Mutating a nanobody against Pyrobaculum aerophilum acylphosphatase

Target acylphosphatase: MEMARAHVFIRGKVQGVFFRQSMKEVAMRNGVKGWVRNRSDGKTVEAVLEGPRDAVMKVLEWARIGPPGARVEDIEVQWEEYKGEFKDFKILPTV

Starting nanobody (VHH): QVQLVESGGGLVQAGGSLRLSCAASGFTTNKYFMRWYRQAPGKEREWVAAIYIPDGFTYYADSVKGRFTISRDNAKNTVYLQMNSLKPEDTAVYYCNVHLLITFDEVEDYWGQGTQVTVSA

This is the structural model for those sequences.
């Protein structure tokens, strides 16, 4: 089982559409840990996803579409070395 | 060619129930949302419910939560909207939508023609 870590920036109409709460639910159901937060630019959701590579990919595929009401215009994925640093998946304060 | 076929609309008294169907065809990936929208006369189209096909997760607008249930037929690309405890304000044309991931870089929307739901007092 290959473990992966992705640092992700999701841009578009992605704030105020329950993106963070929906991503948390999808991540937890797929066994993906990490966090998600809004960026203060009003148009970016940022996340770190850790877990089995296929599970992280399932979350990313969902995120490319986004929850109902979202319009994802761009998604930037930065693959990083797996650290195993998270015990759950959290919504963090806006930065 | 992507095709969406809605059915099940009609006239019902308040408190009653209807079940809408949407059959989708013409694509081979399962990486999509099937969504229901509705548009009442003089109003903007609004989202009602959705199901993400790969994992079966369901989503509901606050106005219908607890009354409407979206589900799917595992043997077909068909989703249903079970509408219970219907109210006159649920009167609208209901549209099926497929929000489809073609490639990681390409997402498409497809819309049905709509089915009328009328809820009388």
């Amino acid at each position: 089982m290959e473990m992966a870590r992705a640092h992700v920036f999701i841009r578009g109409k992605v704030q105020g559409v329950f993106f963070r709460q929906s991503m948390k639910e999808v991540a937890m159901r797929n066994g993906v840990k990490g966090w998600v937060r809004n960026r203060s630019d009003g148009k970016t959701v940022e996340a770190v996803l850790e877990g089995p590579r296929d599970a992280v990919m399932k979350v990313l595929e969902w995120a490319r579409i986004g929850p109902p009401g979202a319009r994802v215009e761009d998604i930037e994925v930065q693959w990083e070395e797996y650290k195993g640093e998270f015990k759950d998946f959290k919504i963090l304060p806006t930065v | 060619q992507v095709q969406l076929v809605e059915s099940g609309g009609g006239l019902v008294q308040a408190g009653g129930s209807l079940r809408l169907s949407c059959a989708a065809s013409g694509f081979t990936t399962n990486k999509y949302f099937m969504r229901w929208y509705r548009q009442a006369p003089g109003k903007e189209r609004e989202w009602v419910a959705a199901i993400y096909i790969p994992d079966g997760f369901t989503y509901y607008a606050d106005s219908v939560k607890g009354r409407f249930t979206i589900s799917r037929d595992n043997a077909k690309n068909t989703v249903y909207l079970q509408m219970n405890s219907l109210k006159p304000e649920d009167t609208a044309v209901y549209y099926c939508n497929v929000h489809l991931l073609i490639t990681f870089d390409e997402v498409e929307d497809y819309w049905g023609q709509g089915t009328q739901v009328t809820v009388s007092a």

The site spans two helical stretches of the target (Ser22 to Asn30 and Met57 to Ile65), the loop from Gly66 to Gly69, and the strand from Asp74 to Val77. Numbering is sequential along each chain, not by an antibody scheme. All structures and binding outcomes here are computed, and none has been measured. Each candidate carries nanobody mutations and is compared with the parent sequence, the best design up to that point.

1. How does K31E+Y52T+D105N, spanning all three CDRs, compare with the starting sequence? Result: It ranks far lower and is dropped. No reliable pose emerges. In the parent, Lys31 forms a salt bridge with target Glu61, and Tyr52 rests on target Trp62 and hydrogen-bonds to its backbone. Charge repulsion and lost aromatic packing are plausible causes, though Asn105 may also contribute.

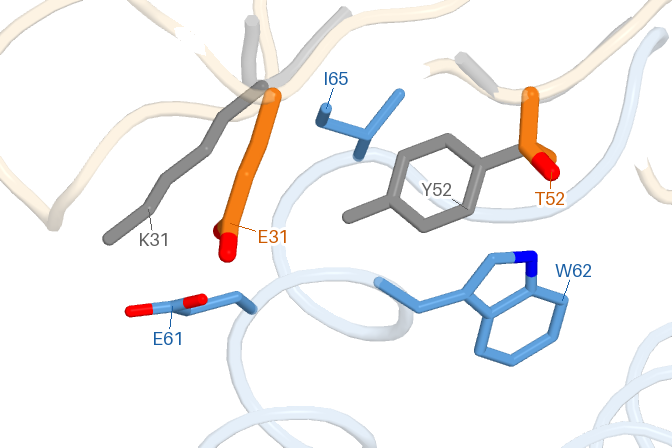
Y52T and K31E overlaid on the parent pose, with old side chains gray, new ones orange, and target Glu61, Trp62 and Ile65 blue. Dashes in these pictures mark polar contacts in a single prediction; the description keeps to bonds found in a majority of the models.

2. What does Y32W+F33Y do in CDR1? Result: It ranks about level, and the parent stays. Position 32 only grazes target Ile65 either way. Tyr33 trades packing on target Trp62 for a hydrogen bond, bonds to the Gly66 backbone and reaches Pro67, without a net gain.

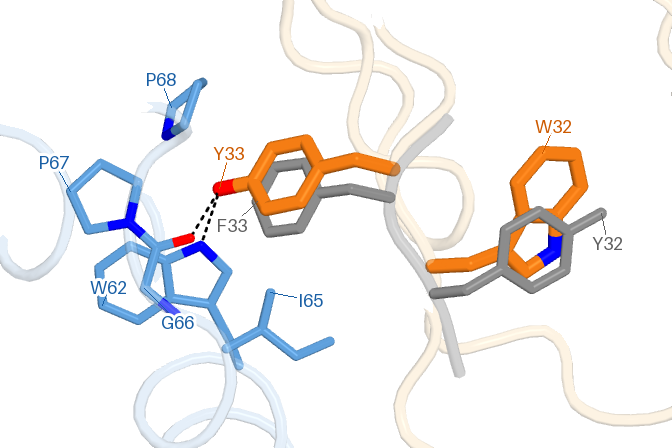
F33Y and Y32W beside target Trp62 and Ile65 to Pro68.

3. How does F57W+D105W+V107A fare? Result: It underperforms badly in silico and is discarded. The parent's Phe57 lies against target Arg29, while Asp105 and Val107 meet target Arg64. Both patches change at once, and without a trustworthy pose the cause is unresolved.

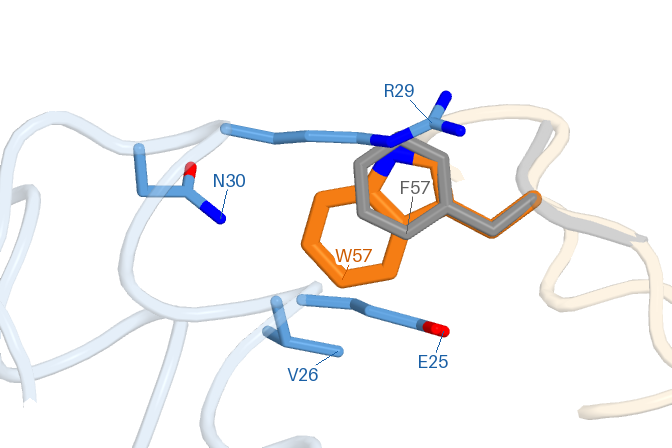
F57W overlaid on the parent pose near target Glu25, Val26, Arg29 and Asn30.

4. What about Y32F+F57W? Result: The calculation strongly disfavors it, so the parent remains. Again the pose is uncertain. Since Tyr32 hardly meets the target, suspicion falls on Trp57, shared with the previous candidate and perhaps too bulky beside target Arg29.

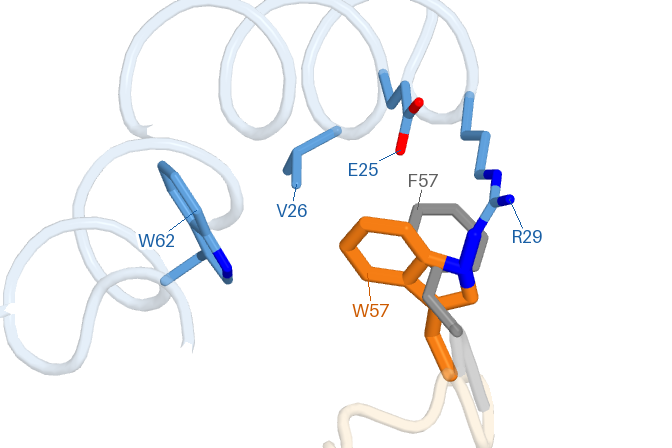
F57W near target Glu25, Val26, Arg29 and Trp62.

5. Where does D55M+F57I+D105R rank? Result: It ranks far higher and becomes the parent sequence. Asp55 had no stable contact, whereas Met55 lies against target Val26 and Lys58 and bonds through its backbone to Arg29. Ile57 preserves the packing on Arg29. Arg105 keeps its backbone bond to target Arg64 and adds a hydrogen bond to the Ile75 backbone. Greater reach at both edges probably helps, although the credit cannot be divided.

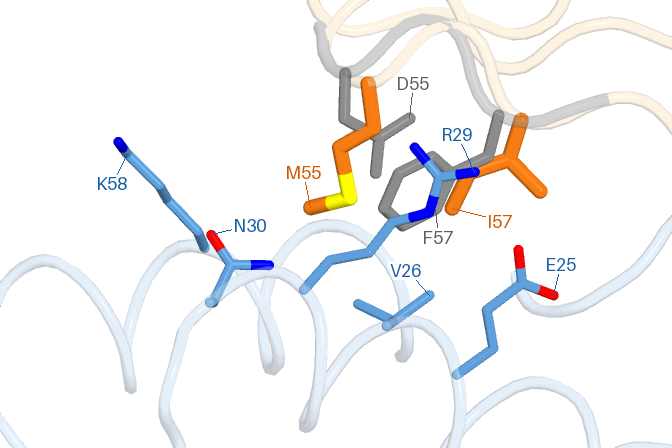
F57I and D55M among target Glu25, Val26, Arg29, Asn30 and Lys58.

6. What follows from A50V+I57H+V107D? Result: It is expected to reduce affinity sharply and is not kept. The model finds no dependable pose. Parent residues Ala50, Ile57 and Val107 pack on target Pro68, Arg29 and Arg64, respectively. Extra bulk at the first or polarity at the other two could spoil these nonpolar contacts.

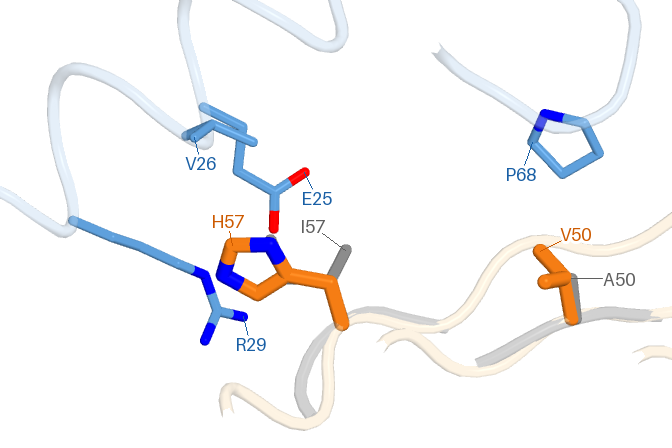
I57H and A50V overlaid on the parent pose near target Val26, Arg29 and Pro68.

7. How does M55T+H99L compare? Result: It ranks far lower, leaving the parent in place. Leu99 contacts target Ile65 just as histidine does. Thr55 retains the backbone bond to target Arg29 but loses Val26 and Lys58, suggesting that methionine's long, nonpolar side chain matters. Small gains by Tyr52 and Ile57 do not compensate.

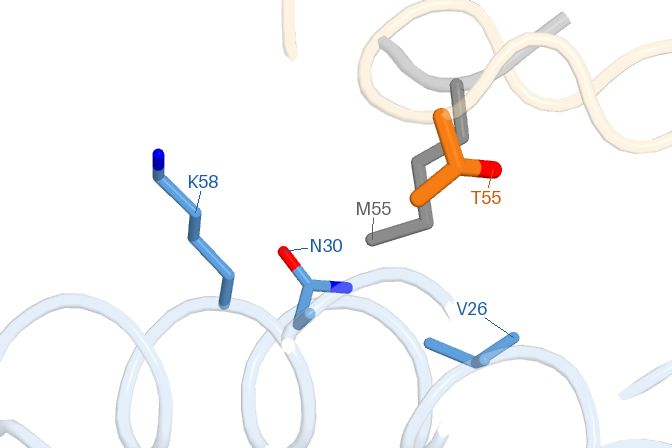
M55T beside target Val26, Asn30 and Lys58.

8. What is the effect of F33N+M55D? Result: It is heavily disfavored by the calculation and set aside. Asn33 exchanges packing on target Ile65, Gly66 and Pro68 for a bond to the Gly66 backbone. Asp55 bonds to target Asn30 but gives up Val26 and Lys58, echoing Thr55. Arg105 also loses its bond to target Arg64, so several explanations compete.

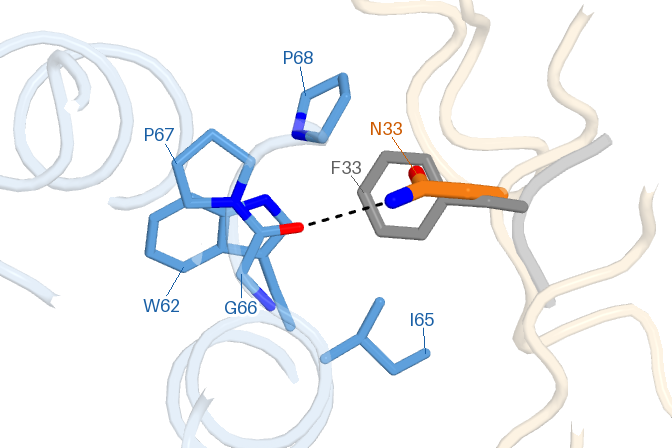
F33N beside target Trp62 and Ile65 to Pro68.

9. What does F104W alone do in CDR3? Result: It underperforms in silico, and Phe104 stays. Tryptophan still covers target Leu60, Ile75 and Val77 but no longer packs on Arg64, and neighboring Arg105 loses its bond to the Ile75 backbone. The larger ring seems to unsettle the loop's fit.

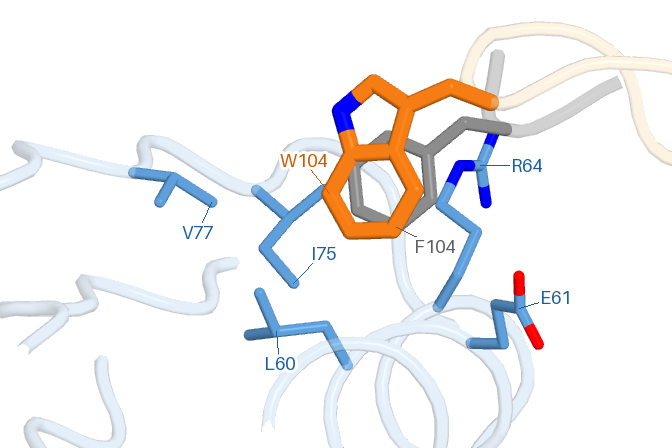
F104W among target Leu60, Glu61, Arg64, Ile75 and Val77.

10. How does R35Q+Y59H+H99N perform? Result: The calculation finds little difference, and the parent is retained. Position 35 only brushes target Pro68 before and after, and Asn99 maintains the contact with Ile65. His59 stays on Pro68 but lacks tyrosine's hydrogen bond to target Trp62. Added packing by Phe33, Ile57 and Leu101 may offset that loss.

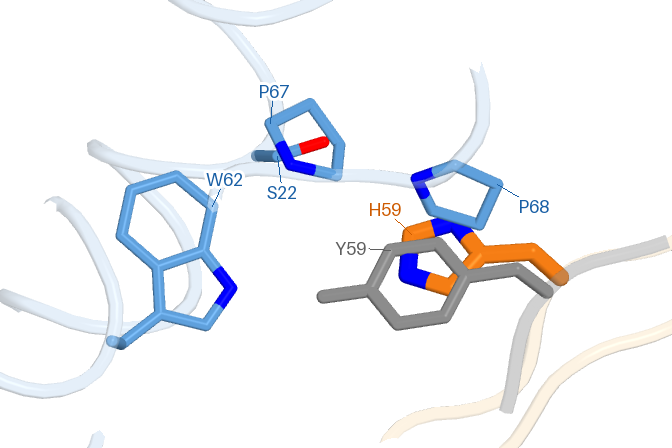
Y59H near target Ser22, Trp62, Pro67 and Pro68.

11. What happens with Y59F+L101M? Result: It ranks far lower and goes no further. Phe59 loses the bond to target Trp62, but so did His59 without an overall penalty, making that an incomplete explanation. Met101 adds contact with target Ile65, while Phe104 leaves Val77 and Arg105 releases the Ile75 backbone. A shift of CDR3 away from the strand may contribute.

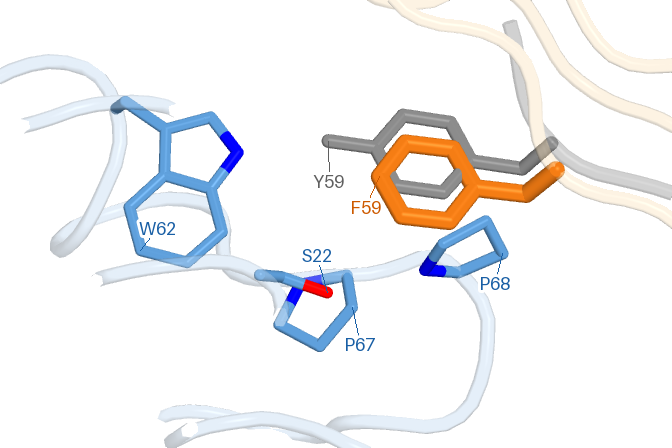
Y59F near target Ser22, Trp62, Pro67 and Pro68.

12. How does T58L+F104L fare? Result: It outperforms the parent in silico and replaces it. Nanobody position 58 makes no lasting contact in either form. Leu104 keeps target Leu60 and the backbone bond to Arg64, trading packing on Arg64, Ile75 and Val77 for Glu61. Phe33 and Tyr52 gain contacts with target Trp62, though Arg105 loses its Arg64 bond. The smaller side chain may seat better against the helix, but an indirect effect of Leu58 remains possible.

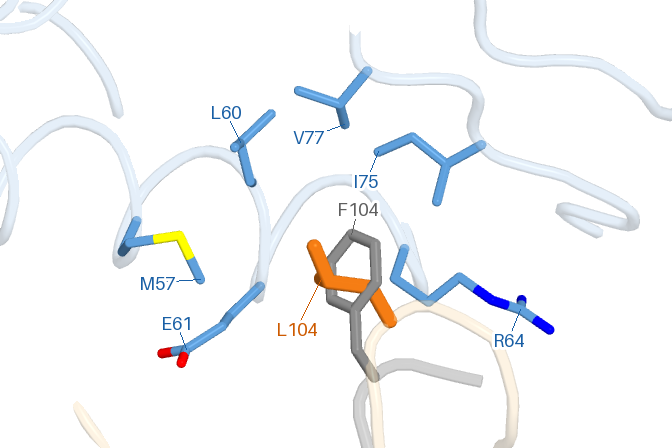
F104L among target Leu60, Glu61, Arg64, Ile75 and Val77.

13. Where does M55D+H99R+L104F rank? Result: It ranks lower and is not adopted. Arg99 still meets target Ile65, and Phe104 recovers its former contacts while leaving Glu61. Asp55 loses the packing on target Val26, Arg29 and Lys58. This fits a preference for Met55 and Leu104 without isolating either.

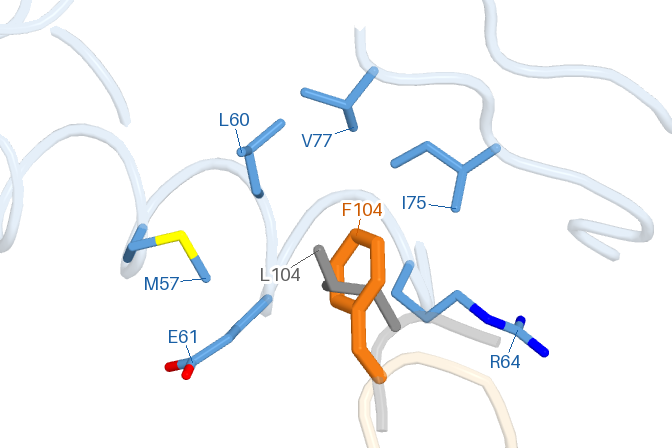
L104F among target Leu60, Glu61, Arg64, Ile75 and Val77.

14. What comes of F33Y+Y52N+L101F? Result: A large drop in affinity is predicted, so the parent stands. Asn52 scarcely reaches target Trp62, losing tyrosine's packing and backbone bond. Phe101 keeps target Glu61 and Arg64, although Leu104 slips off Glu61. Tyr33 was tolerated in the second candidate, making Asn52 or Phe101 the likelier cause.

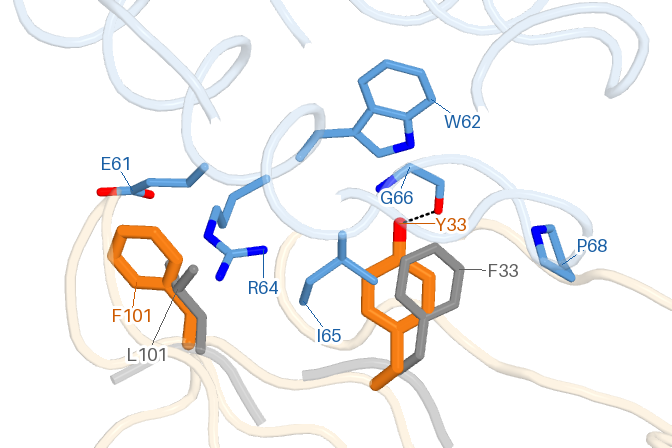
F33Y and L101F near target Glu61, Trp62, Arg64, Ile65 and Pro68.

15. What does F33S alone do in CDR1? Result: It is expected to enhance affinity and becomes the parent sequence. Serine surrenders the ring's packing on target Trp62, Ile65, Gly66 and Pro68, only skimming Ile65. However, nanobody Arg35 now hydrogen-bonds to the Ile65 and Gly66 backbones and packs on Pro68. Serine apparently makes room for arginine to reach these carbonyls at the helix end, a gain not seen with the somewhat larger Asn33.

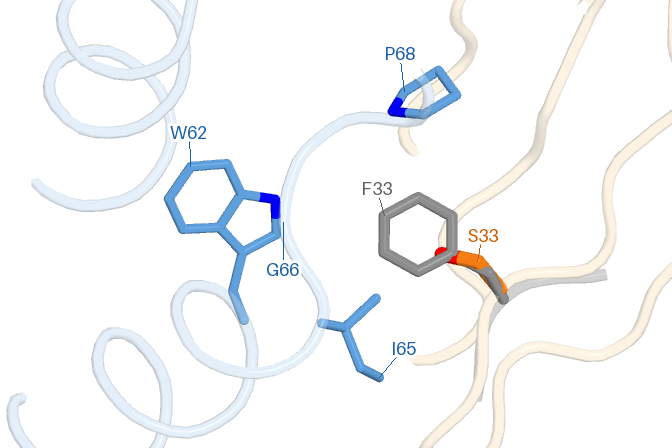
F33S beside target Trp62, Ile65, Gly66 and Pro68.

16. How does R35E+Y52V compare? Result: The calculation disfavors it by a wide margin, and the parent is kept. Glu35 cannot donate hydrogen bonds to carbonyls and has no stable target contact, while Val52 hardly reaches target Trp62. Trp47, Ala50 and His99 also lose contacts, suggesting that the center of the interface loosens.

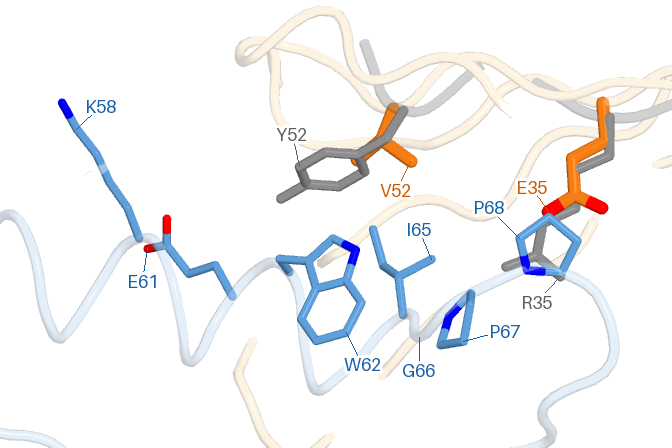
Y52V and R35E near target Glu61, Trp62 and Ile65 to Pro68.

The best design is candidate 15, carrying F33S+D55M+F57I+T58L+F104L+D105R. It ranks far above the start and has a confidently predicted interface.

Final nanobody: QVQLVESGGGLVQAGGSLRLSCAASGFTTNKYSMRWYRQAPGKEREWVAAIYIPMGILYYADSVKGRFTISRDNAKNTVYLQMNSLKPEDTAVYYCNVHLLITLREVEDYWGQGTQVTVSA

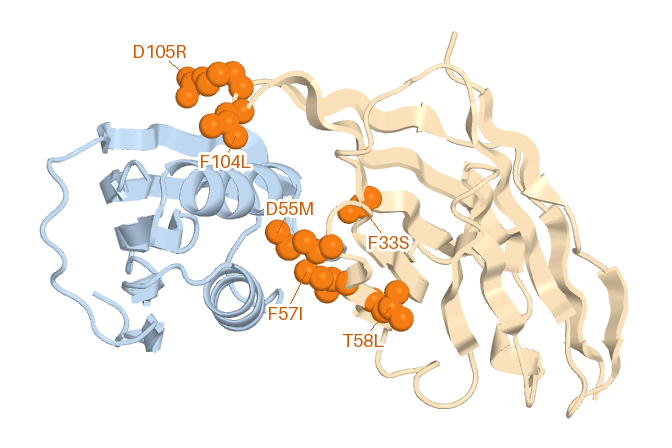
The final complex, with the target pale blue, the nanobody pale orange and side chains changed from the start as orange spheres.

At the center of this site, the predictions favor a small residue at nanobody position 33, with Arg35 bonding to the target's Ile65 and Gly66 backbones. Aromatic Tyr52 and Tyr59 engage target Trp62, while Trp47, Ala50 and Tyr59 pack on Pro68. Lys31 supplies a positive charge opposite target Glu61.

At the edges, they favor aliphatic side chains: Met55 on target Val26 and Lys58, Ile57 on Arg29, and Leu101, Leu104 and Val107 along the stretch from Leu60 to Ile65. Nanobody Arg105 reaches the target strand, forming a salt bridge with Asp74 and a bond to the Ile75 backbone.

The calculations argue most directly against tryptophan at nanobody position 104. On evidence from combined mutations, they also discourage tryptophan at 57, short polar residues at 55, small replacements for Tyr52, and acidic residues at 31 or 35.